# Interface edits in a minibinder against a YqgE/AlgH family protein

Target, a YqgE/AlgH family protein from Flavobacteriales: MRSKVRNCSMEFVPPADAKPRTGQFLLSEPFMSDAWFGRKVVFLCDHDGDGSVGFVLDNFTDRPLKAVMDEAEEWPLQQTLAVGGPVHDDSLFYLHRMGDVVSGGMPVLPGLWLGGDFDELKAGLDSGRYGDGDVRFFVGYSGWTPGQLDAEVQTHSWYVHDAPLEEKLQAIFHPPEEGLWQGMLASKGPGHARATRLPVDPSLN

Starting binder, 70 residues: RTSREESEISLLRELLRRGSISEEEFERLSRRARRGEMSEEEIKRLAREGRMSPFLFNLLYKGKFIKVDF

The predicted pose of the binder on its target:
């Protein structure tokens, strides 16, 4: 198979037998043409037999939070809106580390919650004690119906990637402006690093 | 009218998106939700029949999101 590697053939395609789990990342395969997920990183908040919920971490917009929430003008947050996915794209969701002051959130990882009482979240942010490392807002989420994600893995659509908790929190709350997908994929090894350099559209290079 | 109403409508939108209820059913159930006529047990039954995960149900039904205009 050496000639296929030299012709930029994918020797390191996503394994069909990978098993996604809550709290892991999905990295789209290099040639995925999907407008929402092409060369994007998804953080899985939940995955079971009844479906999955996640957020795209690296689909940034130029829109400040104050464009959709007047309250954000007063908050010590520098983040812009990120698009978490196509589902419920008229709604904001929030991942946060403020479970000590925000009740009703769903635990996702140690020290990481999804949602909770928004008035309590606002009160925490109004105190000035919390910043971009403590909360991140997404418009919309990424959803999979029962069996859908597993089928997509079996058709080589996704690399499944795990990391230590601290690296997960860094990717969630402090993503680089560019290169999150490339860096994560490259961290899996030299063959994966080479895949990050393939052209998206081979006909156009 | 209420955060419960918004949560019920959002859950019904998800069931419509998944094909678990028809557009006609969505409109009928949405009118009932706006009138406060949906019981929690009926909402849970619809979610179960639509194979909605407990996590997604809690996300949408407990109102753990904010409605905005884009």
């Amino acid at each position: 198979m050496r000639s296929k590697v030299r012709n930029c053939s994918m020797e390191f395609v996503p394994p069909a037998d990978a098993k996604p789990r809550t709290g892991q990342f999905l990295l789209s395969e290099p040639f995925m043409s999907d407008a929402w997920f092409g060369r994007k990183v998804v953080f899985l908040c939940d995955h079971d037999g009844d479906g999955s919920v996640g957020f795209v971490l690296d689909n940034f917009t130029d829109r400040p939070l104050k464009a959709v929430m007047d309250e954000a003008e007063e908050w010590p947050l520098q983040q812009t809106l990120a698009v978490g996915g196509p589902v419920h794209d008229d709604s904001l969701f929030y991942l946060h580390r403020m479970g000590d002051v925000v009740s009703g959130g769903m635990p996702v990882l140690p020290g990481l919650w999804l949602g909770g009482d928004f008035d309590e979240l606002k009160a925490g942010l109004d105190s000035g004690r919390y910043g971009d490392g403590d909360v991140r807002f997404f418009v919309g989420y990424s959803g999979w119906t029962p069996g859908q994600l597993d089928a997509e893995v079996q058709t080589h659509s996704w690399y499944v990637h795990d990391a230590p908790l601290e690296e997960k929190l860094q990717a969630i709350f402090h993503p680089p402006e560019e290169g999150l997908w490339q860096g994560m994929l490259a961290s899996k090894g030299p063959g994966h690093a080479r895949a990050t350099r393939l052209p998206v559209d081979p006909s156009l290079n | 009218r209420t955060s419960r109403e918004e949560s019920e409508i959002s859950l019904l939108r998800e069931l419509l998106r998944r094909g678990s209820i028809s557009e006609e059913e969505f409109e009928r159930l949405s009118r009932r939700a706006r009138r406060g006529e949906m019981s929690e047990e009926e909402i849970k039954r619809l979610a179960r029949e639509g194979r909605m995960s407990p996590f997604l149900f809690n996300l949408l039904y407990k109102g753990k999101f904010i409605k905005v205009d884009f």

The site combines a largely hydrophobic sheet surface, including target Val53, Phe93, Met106 and Leu114, with loops bearing Asp50, His88, Asp90 and Tyr141. The binder lays helix 4 on the sheet, approaches the loops with helix 1, and pairs its tail backbone with target Asp90 and Leu92. All structures and binding effects are computational estimates, untested by experiment.

Edits refer to the binder, and each trial is compared with the baseline, the best design so far.

## Trial 1: p.Glu14Gln

p.Glu14Gln is predicted to bind more loosely than the baseline. In helix 1, Glu14 hydrogen-bonds to target Tyr141, whereas Gln only grazes it, Val87 and His88. The charged carboxylate may be the better acceptor here.

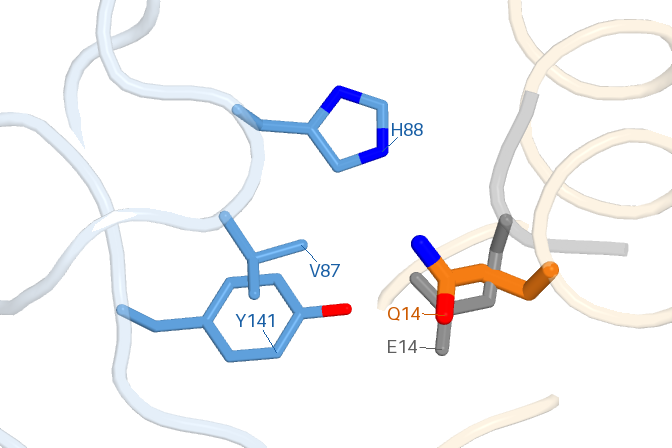
p.Glu14Gln near target Val87, His88 and Tyr141, with the old side chain gray, the new one orange and target residues blue. Throughout, dashed lines are the polar contacts of just the one model drawn; the text counts only contacts that most of the models share.

## Trial 2: p.Leu60Tyr

p.Leu60Tyr roughly matches the baseline in the prediction. Leu60, in helix 4, rests against target His88; Tyr packs against and hydrogen-bonds to both His88 and Tyr141. Lost contacts at binder Leu56 and Lys64 may offset this. Leu stays.

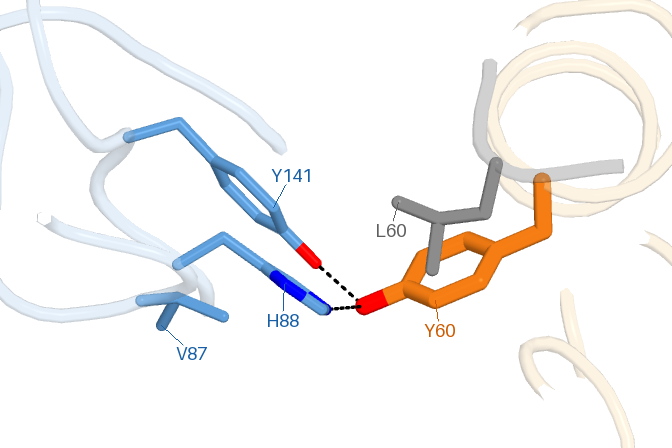
p.Leu60Tyr beside target Val87, His88 and Tyr141.

## Trial 3: p.Arg1Ser + p.Met52Ile

After p.Arg1Ser + p.Met52Ile, computed affinity is higher, and both edits enter the baseline. Neither loop position steadily touches the target, before or after. Contacts shift elsewhere, but do not clearly explain the gain.

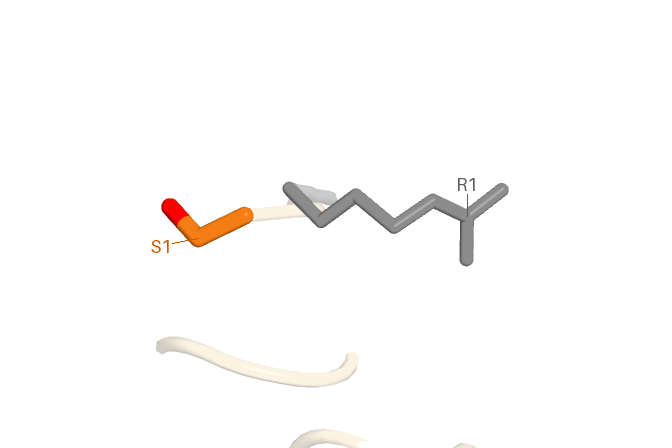
p.Arg1Ser, with the old binder laid onto the new pose and no target residue close enough to draw.

## Trial 4: p.Arg17Gln + p.Leu56Val + p.Ile66Pro

p.Arg17Gln + p.Leu56Val + p.Ile66Pro makes the binder bind worse in the model. Position 17 loses a marginal contact. Replacing Leu56 with the shorter Val gives up target Tyr141 and most contact with Val53. Pro66 keeps a backbone hydrogen bond to target Leu92 but loses Tyr94. Thinner hydrophobic packing is a plausible cause.

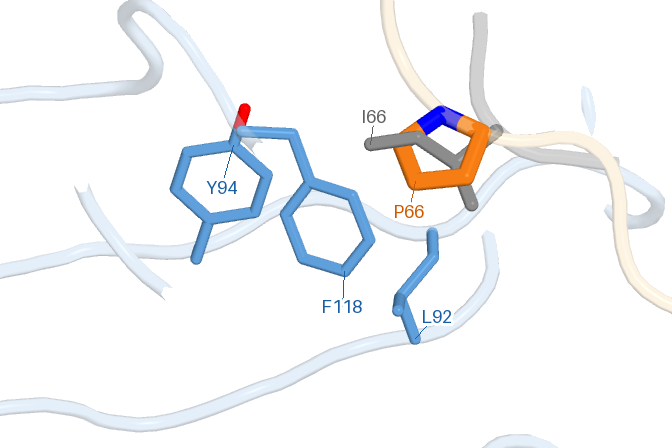
p.Ile66Pro beside target Leu92, Tyr94 and Phe118.

## Trial 5: p.Arg17Gln + p.Arg18Glu + p.Leu60Ile

p.Arg17Gln + p.Arg18Glu + p.Leu60Ile is a large predicted loss for binding, and no reliable pose emerges. In the baseline, Arg18 hydrogen-bonds to the backbone of target Asp50 and lies against Thr145 and Pro146, while Leu60 meets Tyr141. Glu18 could be repelled by Asp50, although the edits are not separated.

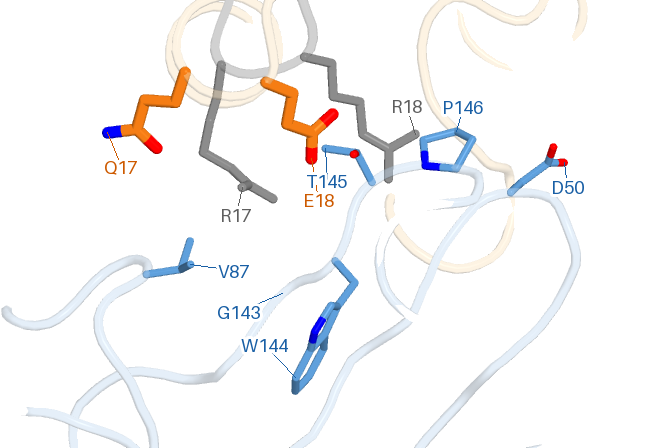
p.Arg18Glu and p.Arg17Gln, laid onto the earlier pose, near target Asp50, Val87, Thr145 and Pro146.

## Trial 6: p.Phe70Gln

p.Phe70Gln is expected to bind more tightly and becomes the baseline. The terminal Phe packs against target residues including Leu81, Val83 and Val139, while Gln makes no lasting contact. Meanwhile, binder Arg13 regains target His88 and its Asp90 salt bridge, and Arg17 regains Val87. Releasing the tail may let helix 1 seat better.

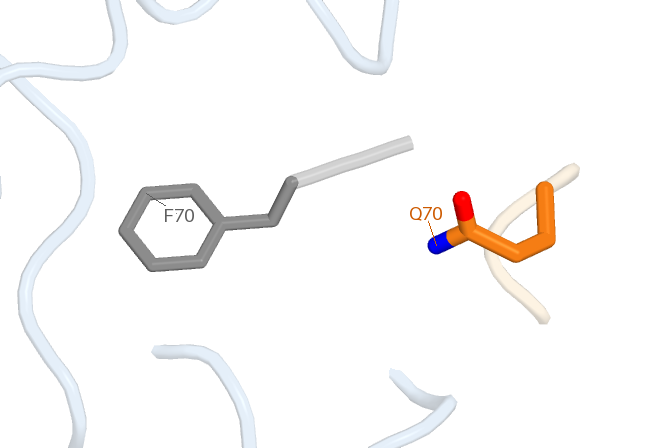
p.Phe70Gln, with the old binder laid onto the new pose and no target residue within drawing range.

## Trial 7: p.Glu14Val

p.Glu14Val falls far short of the baseline in the prediction, with no dependable pose. Glu14 only brushes target Val87, His88 and Tyr141 in this baseline, so contacts alone do not explain the drop. Both Gln and Val remove its charge, which may matter, and Val also suits helices poorly.

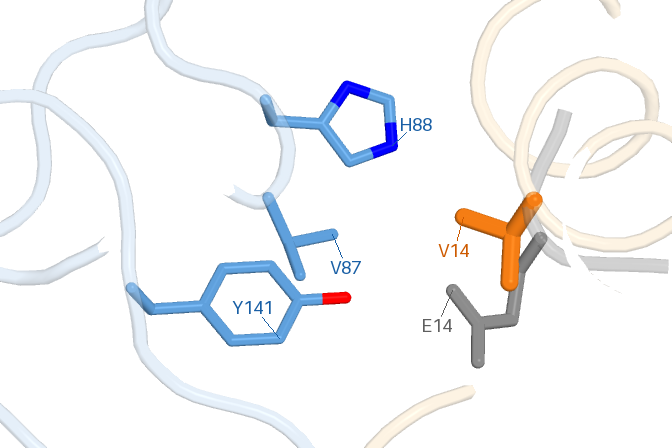
p.Glu14Val near target Val87, His88 and Tyr141.

## Trial 8: p.Arg17Glu + p.Asn58Val + p.Val68Gly

After p.Arg17Glu + p.Asn58Val + p.Val68Gly, predicted affinity is much lower and the pose is uncertain. In the baseline, Arg17 touches target Val87 and Asn58 touches Met106. Binder Val68 packs against target Val68, Asp90, Ser91 and Leu92. Gly removes that side chain and may loosen the tail, though any of the edits could contribute.

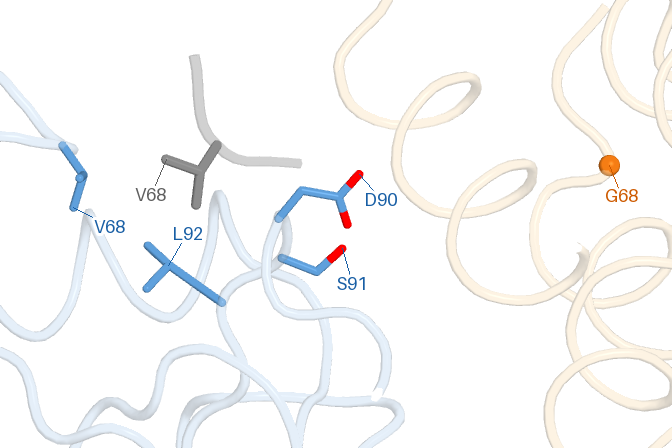
p.Val68Gly, laid onto the earlier pose, beside target Val68, Asp90, Ser91 and Leu92.

## Trial 9: p.Phe55Val + p.Leu60Met

p.Phe55Val + p.Leu60Met makes modeled binding far worse, leaving no trustworthy pose. Phe55, in helix 4, spans target Cys45, Asp46, Val53, Met106 and Leu114, and Val is probably too small to cover them. A contribution from replacing Leu60, which meets target His88, cannot be excluded.

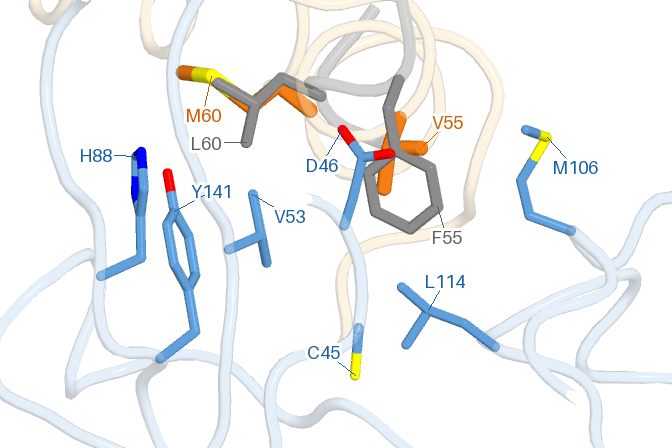
p.Phe55Val and p.Leu60Met with target residues including Val53, His88, Met106 and Leu114.

## Trial 10: p.Val68Ile

p.Val68Ile is predicted to be about binding-neutral and is not kept here. Ile preserves the packing and the backbone bond to target Asp90, and also reaches Val139. The extra methylene appears to fit without adding much.

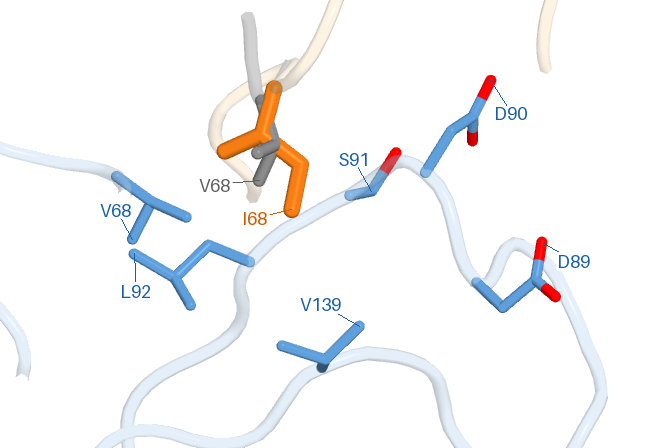
p.Val68Ile among target Val68, Asp90, Ser91, Leu92 and Val139.

## Trial 11: p.Ser10Gln + p.Asn58Asp + p.Leu60Met

p.Ser10Gln + p.Asn58Asp + p.Leu60Met is predicted to bind far more loosely. Gln10 turns a glancing contact into hydrogen bonds with target His88 and Ser91, and Met60 adds Tyr141. However, binder Arg13 leaves His88, and Asp58 scarcely reaches target Met106. A new charge beside that hydrophobic surface may outweigh the additions.

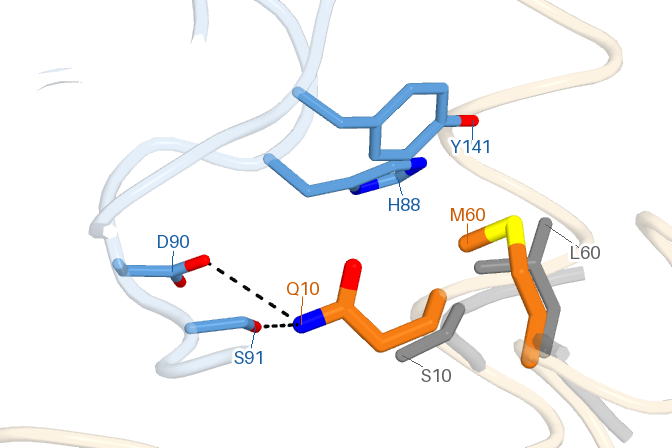
p.Leu60Met and p.Ser10Gln near target His88, Asp90, Ser91 and Tyr141.

## Trial 12: p.Lys64Leu + p.Phe65Tyr + p.Val68Ile

p.Lys64Leu + p.Phe65Tyr + p.Val68Ile outperforms the baseline in the model and replaces it. Leu64 gives up a hydrogen bond to the target Gly104 backbone but offers Met106 a nonpolar partner. Tyr65 keeps target Ser91 and Phe93 and adds His88, while Ile68 again reaches Val139. Because Ile68 alone is neutral, the gain probably involves position 64, 65 or both.

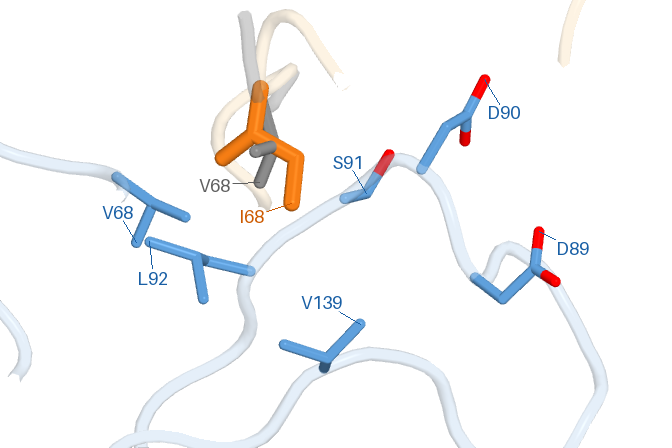
p.Val68Ile beside target Val68, Asp90, Ser91, Leu92 and Val139.

## Trial 13: p.Arg17Met + p.Phe55Tyr + p.Leu56Phe + p.Asn58Gln

After p.Arg17Met + p.Phe55Tyr + p.Leu56Phe + p.Asn58Gln, computed affinity is far lower. Position 17 moves from target Val87 to Gly143, position 56 keeps its partners, and position 58 loses Met106. Tyr55 leaves most of the Phe55 site, touching only target Met106 and Pro107. Its hydroxyl may fit poorly there, or the bulkier Phe56 may displace the helix.

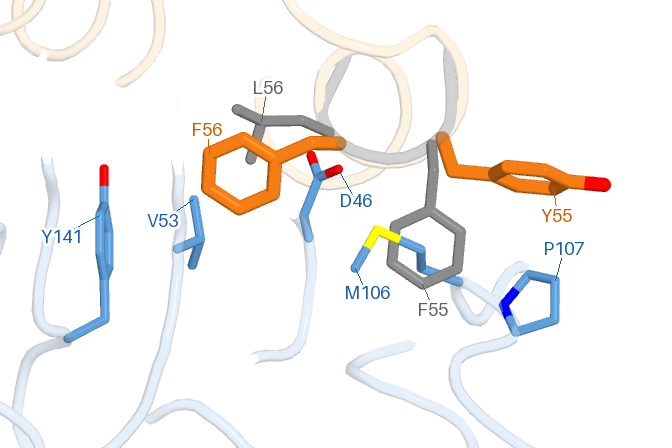
p.Phe55Tyr and p.Leu56Phe, with the old binder laid onto the new pose, near target Asp46, Val53, Met106, Pro107 and Tyr141.

## Trial 14: p.Thr2Pro + p.Arg4Gln + p.Ser10Met + p.Lys67Pro

p.Thr2Pro + p.Arg4Gln + p.Ser10Met + p.Lys67Pro improves predicted binding, and all four edits are carried forward. Positions 2 and 4 make no stable contact. Met10 packs against target His88, which Ser only skims, and binder Glu14 gains a hydrogen bond to it. Pro67 forfeits a salt bridge to target Asp90 but may stiffen the tail. The individual contributions are unresolved.

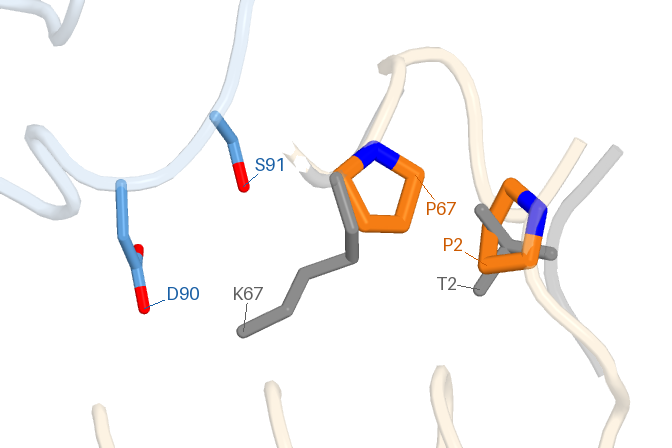
p.Lys67Pro and p.Thr2Pro, with target Asp90 and Ser91.

## Trial 15: p.Arg51Tyr + p.Leu60His

p.Arg51Tyr + p.Leu60His is a large loss for modeled binding. Tyr51 keeps target Pro146 but loses the arginine's salt bridge to Asp50 and its hydrogen bond to the Gly49 backbone. His60 bonds to target His88 and Tyr141, much as Tyr60 does without benefit. This suggests, without proving, that losing Arg51 is costly.

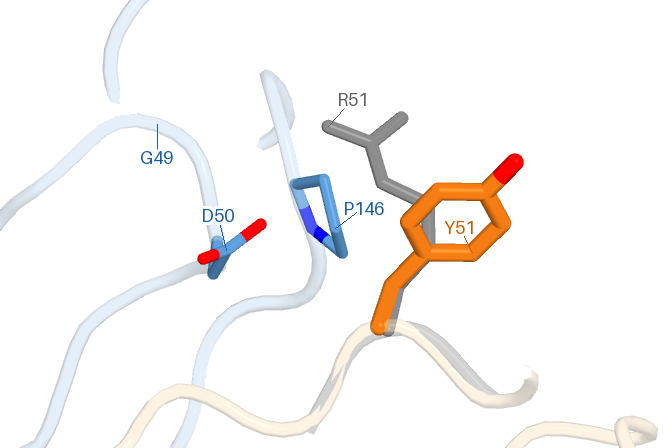
p.Arg51Tyr beside target Gly49, Asp50 and Pro146.

## Trial 16: p.Leu64Ile + p.Tyr65Arg

p.Leu64Ile + p.Tyr65Arg is expected to bind much more loosely. Position 64 shifts from target Met106 to Phe118, and Arg65 loses Phe93, barely reaching Ser91. Binder Ile68 also leaves target Val68. Losing the aromatic ring and branching the preceding side chain may unseat the tail.

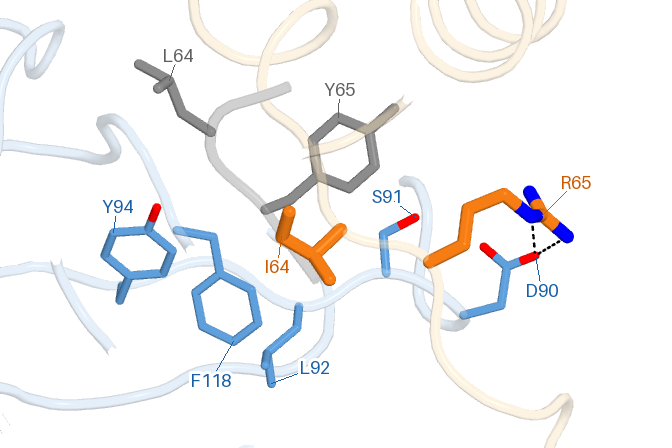
p.Leu64Ile and p.Tyr65Arg, with the old binder laid onto the new pose, near target Asp90, Ser91, Leu92, Tyr94 and Phe118.

## Trial 17: p.Arg13Ser + p.Leu59Phe + p.Leu64Tyr + p.Ile68Leu

p.Arg13Ser + p.Leu59Phe + p.Leu64Tyr + p.Ile68Leu greatly underperforms the baseline in the prediction. Ser13 loses the salt bridge to target Asp90, Leu68 loses Val139, and binder Glu14 loses its bond to His88. Phe59 adds target Val53 and Tyr141, and Tyr64 adds Gly104, Gly115 and Gly116. The larger rings apparently fail to compensate and may crowd the interface.

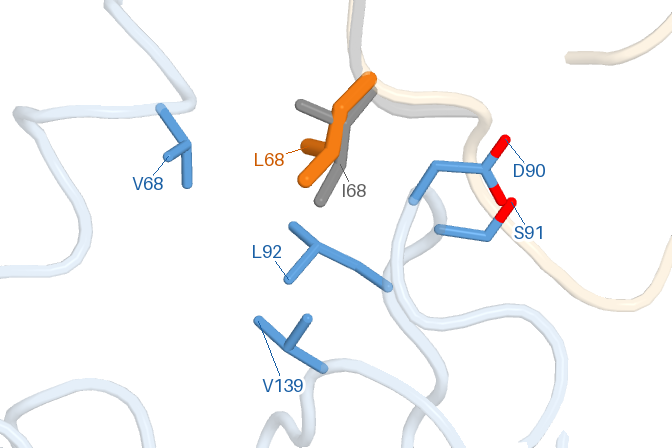
p.Ile68Leu among target Val68, Asp90, Ser91, Leu92 and Val139.

## Final design

The best design combines the edits of trials 3, 6, 12 and 14. It is predicted to bind far better than the starting binder, with a confidently modeled interface.

Final binder: SPSQEESEIMLLRELLRRGSISEEEFERLSRRARRGEMSEEEIKRLAREGRISPFLFNLLYKGLYIPIDQ

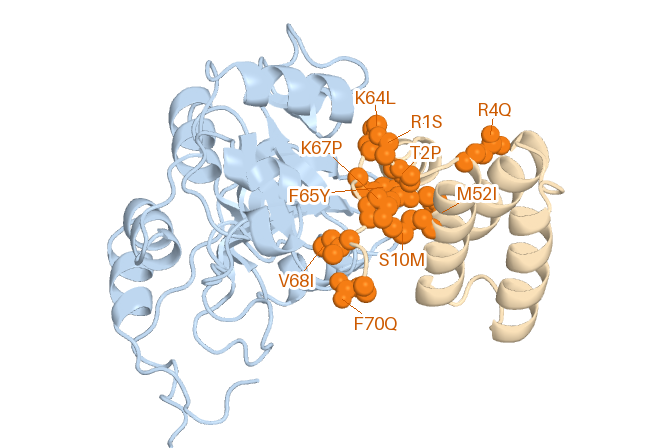
The final complex, with the target pale blue, the binder pale orange and side chains that differ from the start as orange spheres.

## What the target wants from a binder

The predictions favor a hydrophobic helix face on the target's sheet, with binder Phe55 at its center, Leu56 against target Val53 and Tyr141, and Leu59 against Phe93 and Leu114. In the tail, they favor Leu64 on target Met106, an aromatic residue at 65 on Phe93, and Ile66 and Ile or Val at 68, whose backbones pair with target Leu92 and Asp90.

At the rim, the favored design sets binder Arg51 and Arg13 against target Asp50 and Asp90, Glu14 and Met10 against His88, and Arg17 and Arg18 against Val87 and Thr145. Glu14 has the most direct support, since most other positions change only in combination.

The models disfavor uncharged replacements at 14, and sets that shrink or hydroxylate Phe55, remove these arginines, or put Arg at 65 or Gly at 68. More contact is no guarantee of a predicted gain: extra hydrogen bonds at 60 bring none, and a free Gln70 is preferred to a well-packed Phe.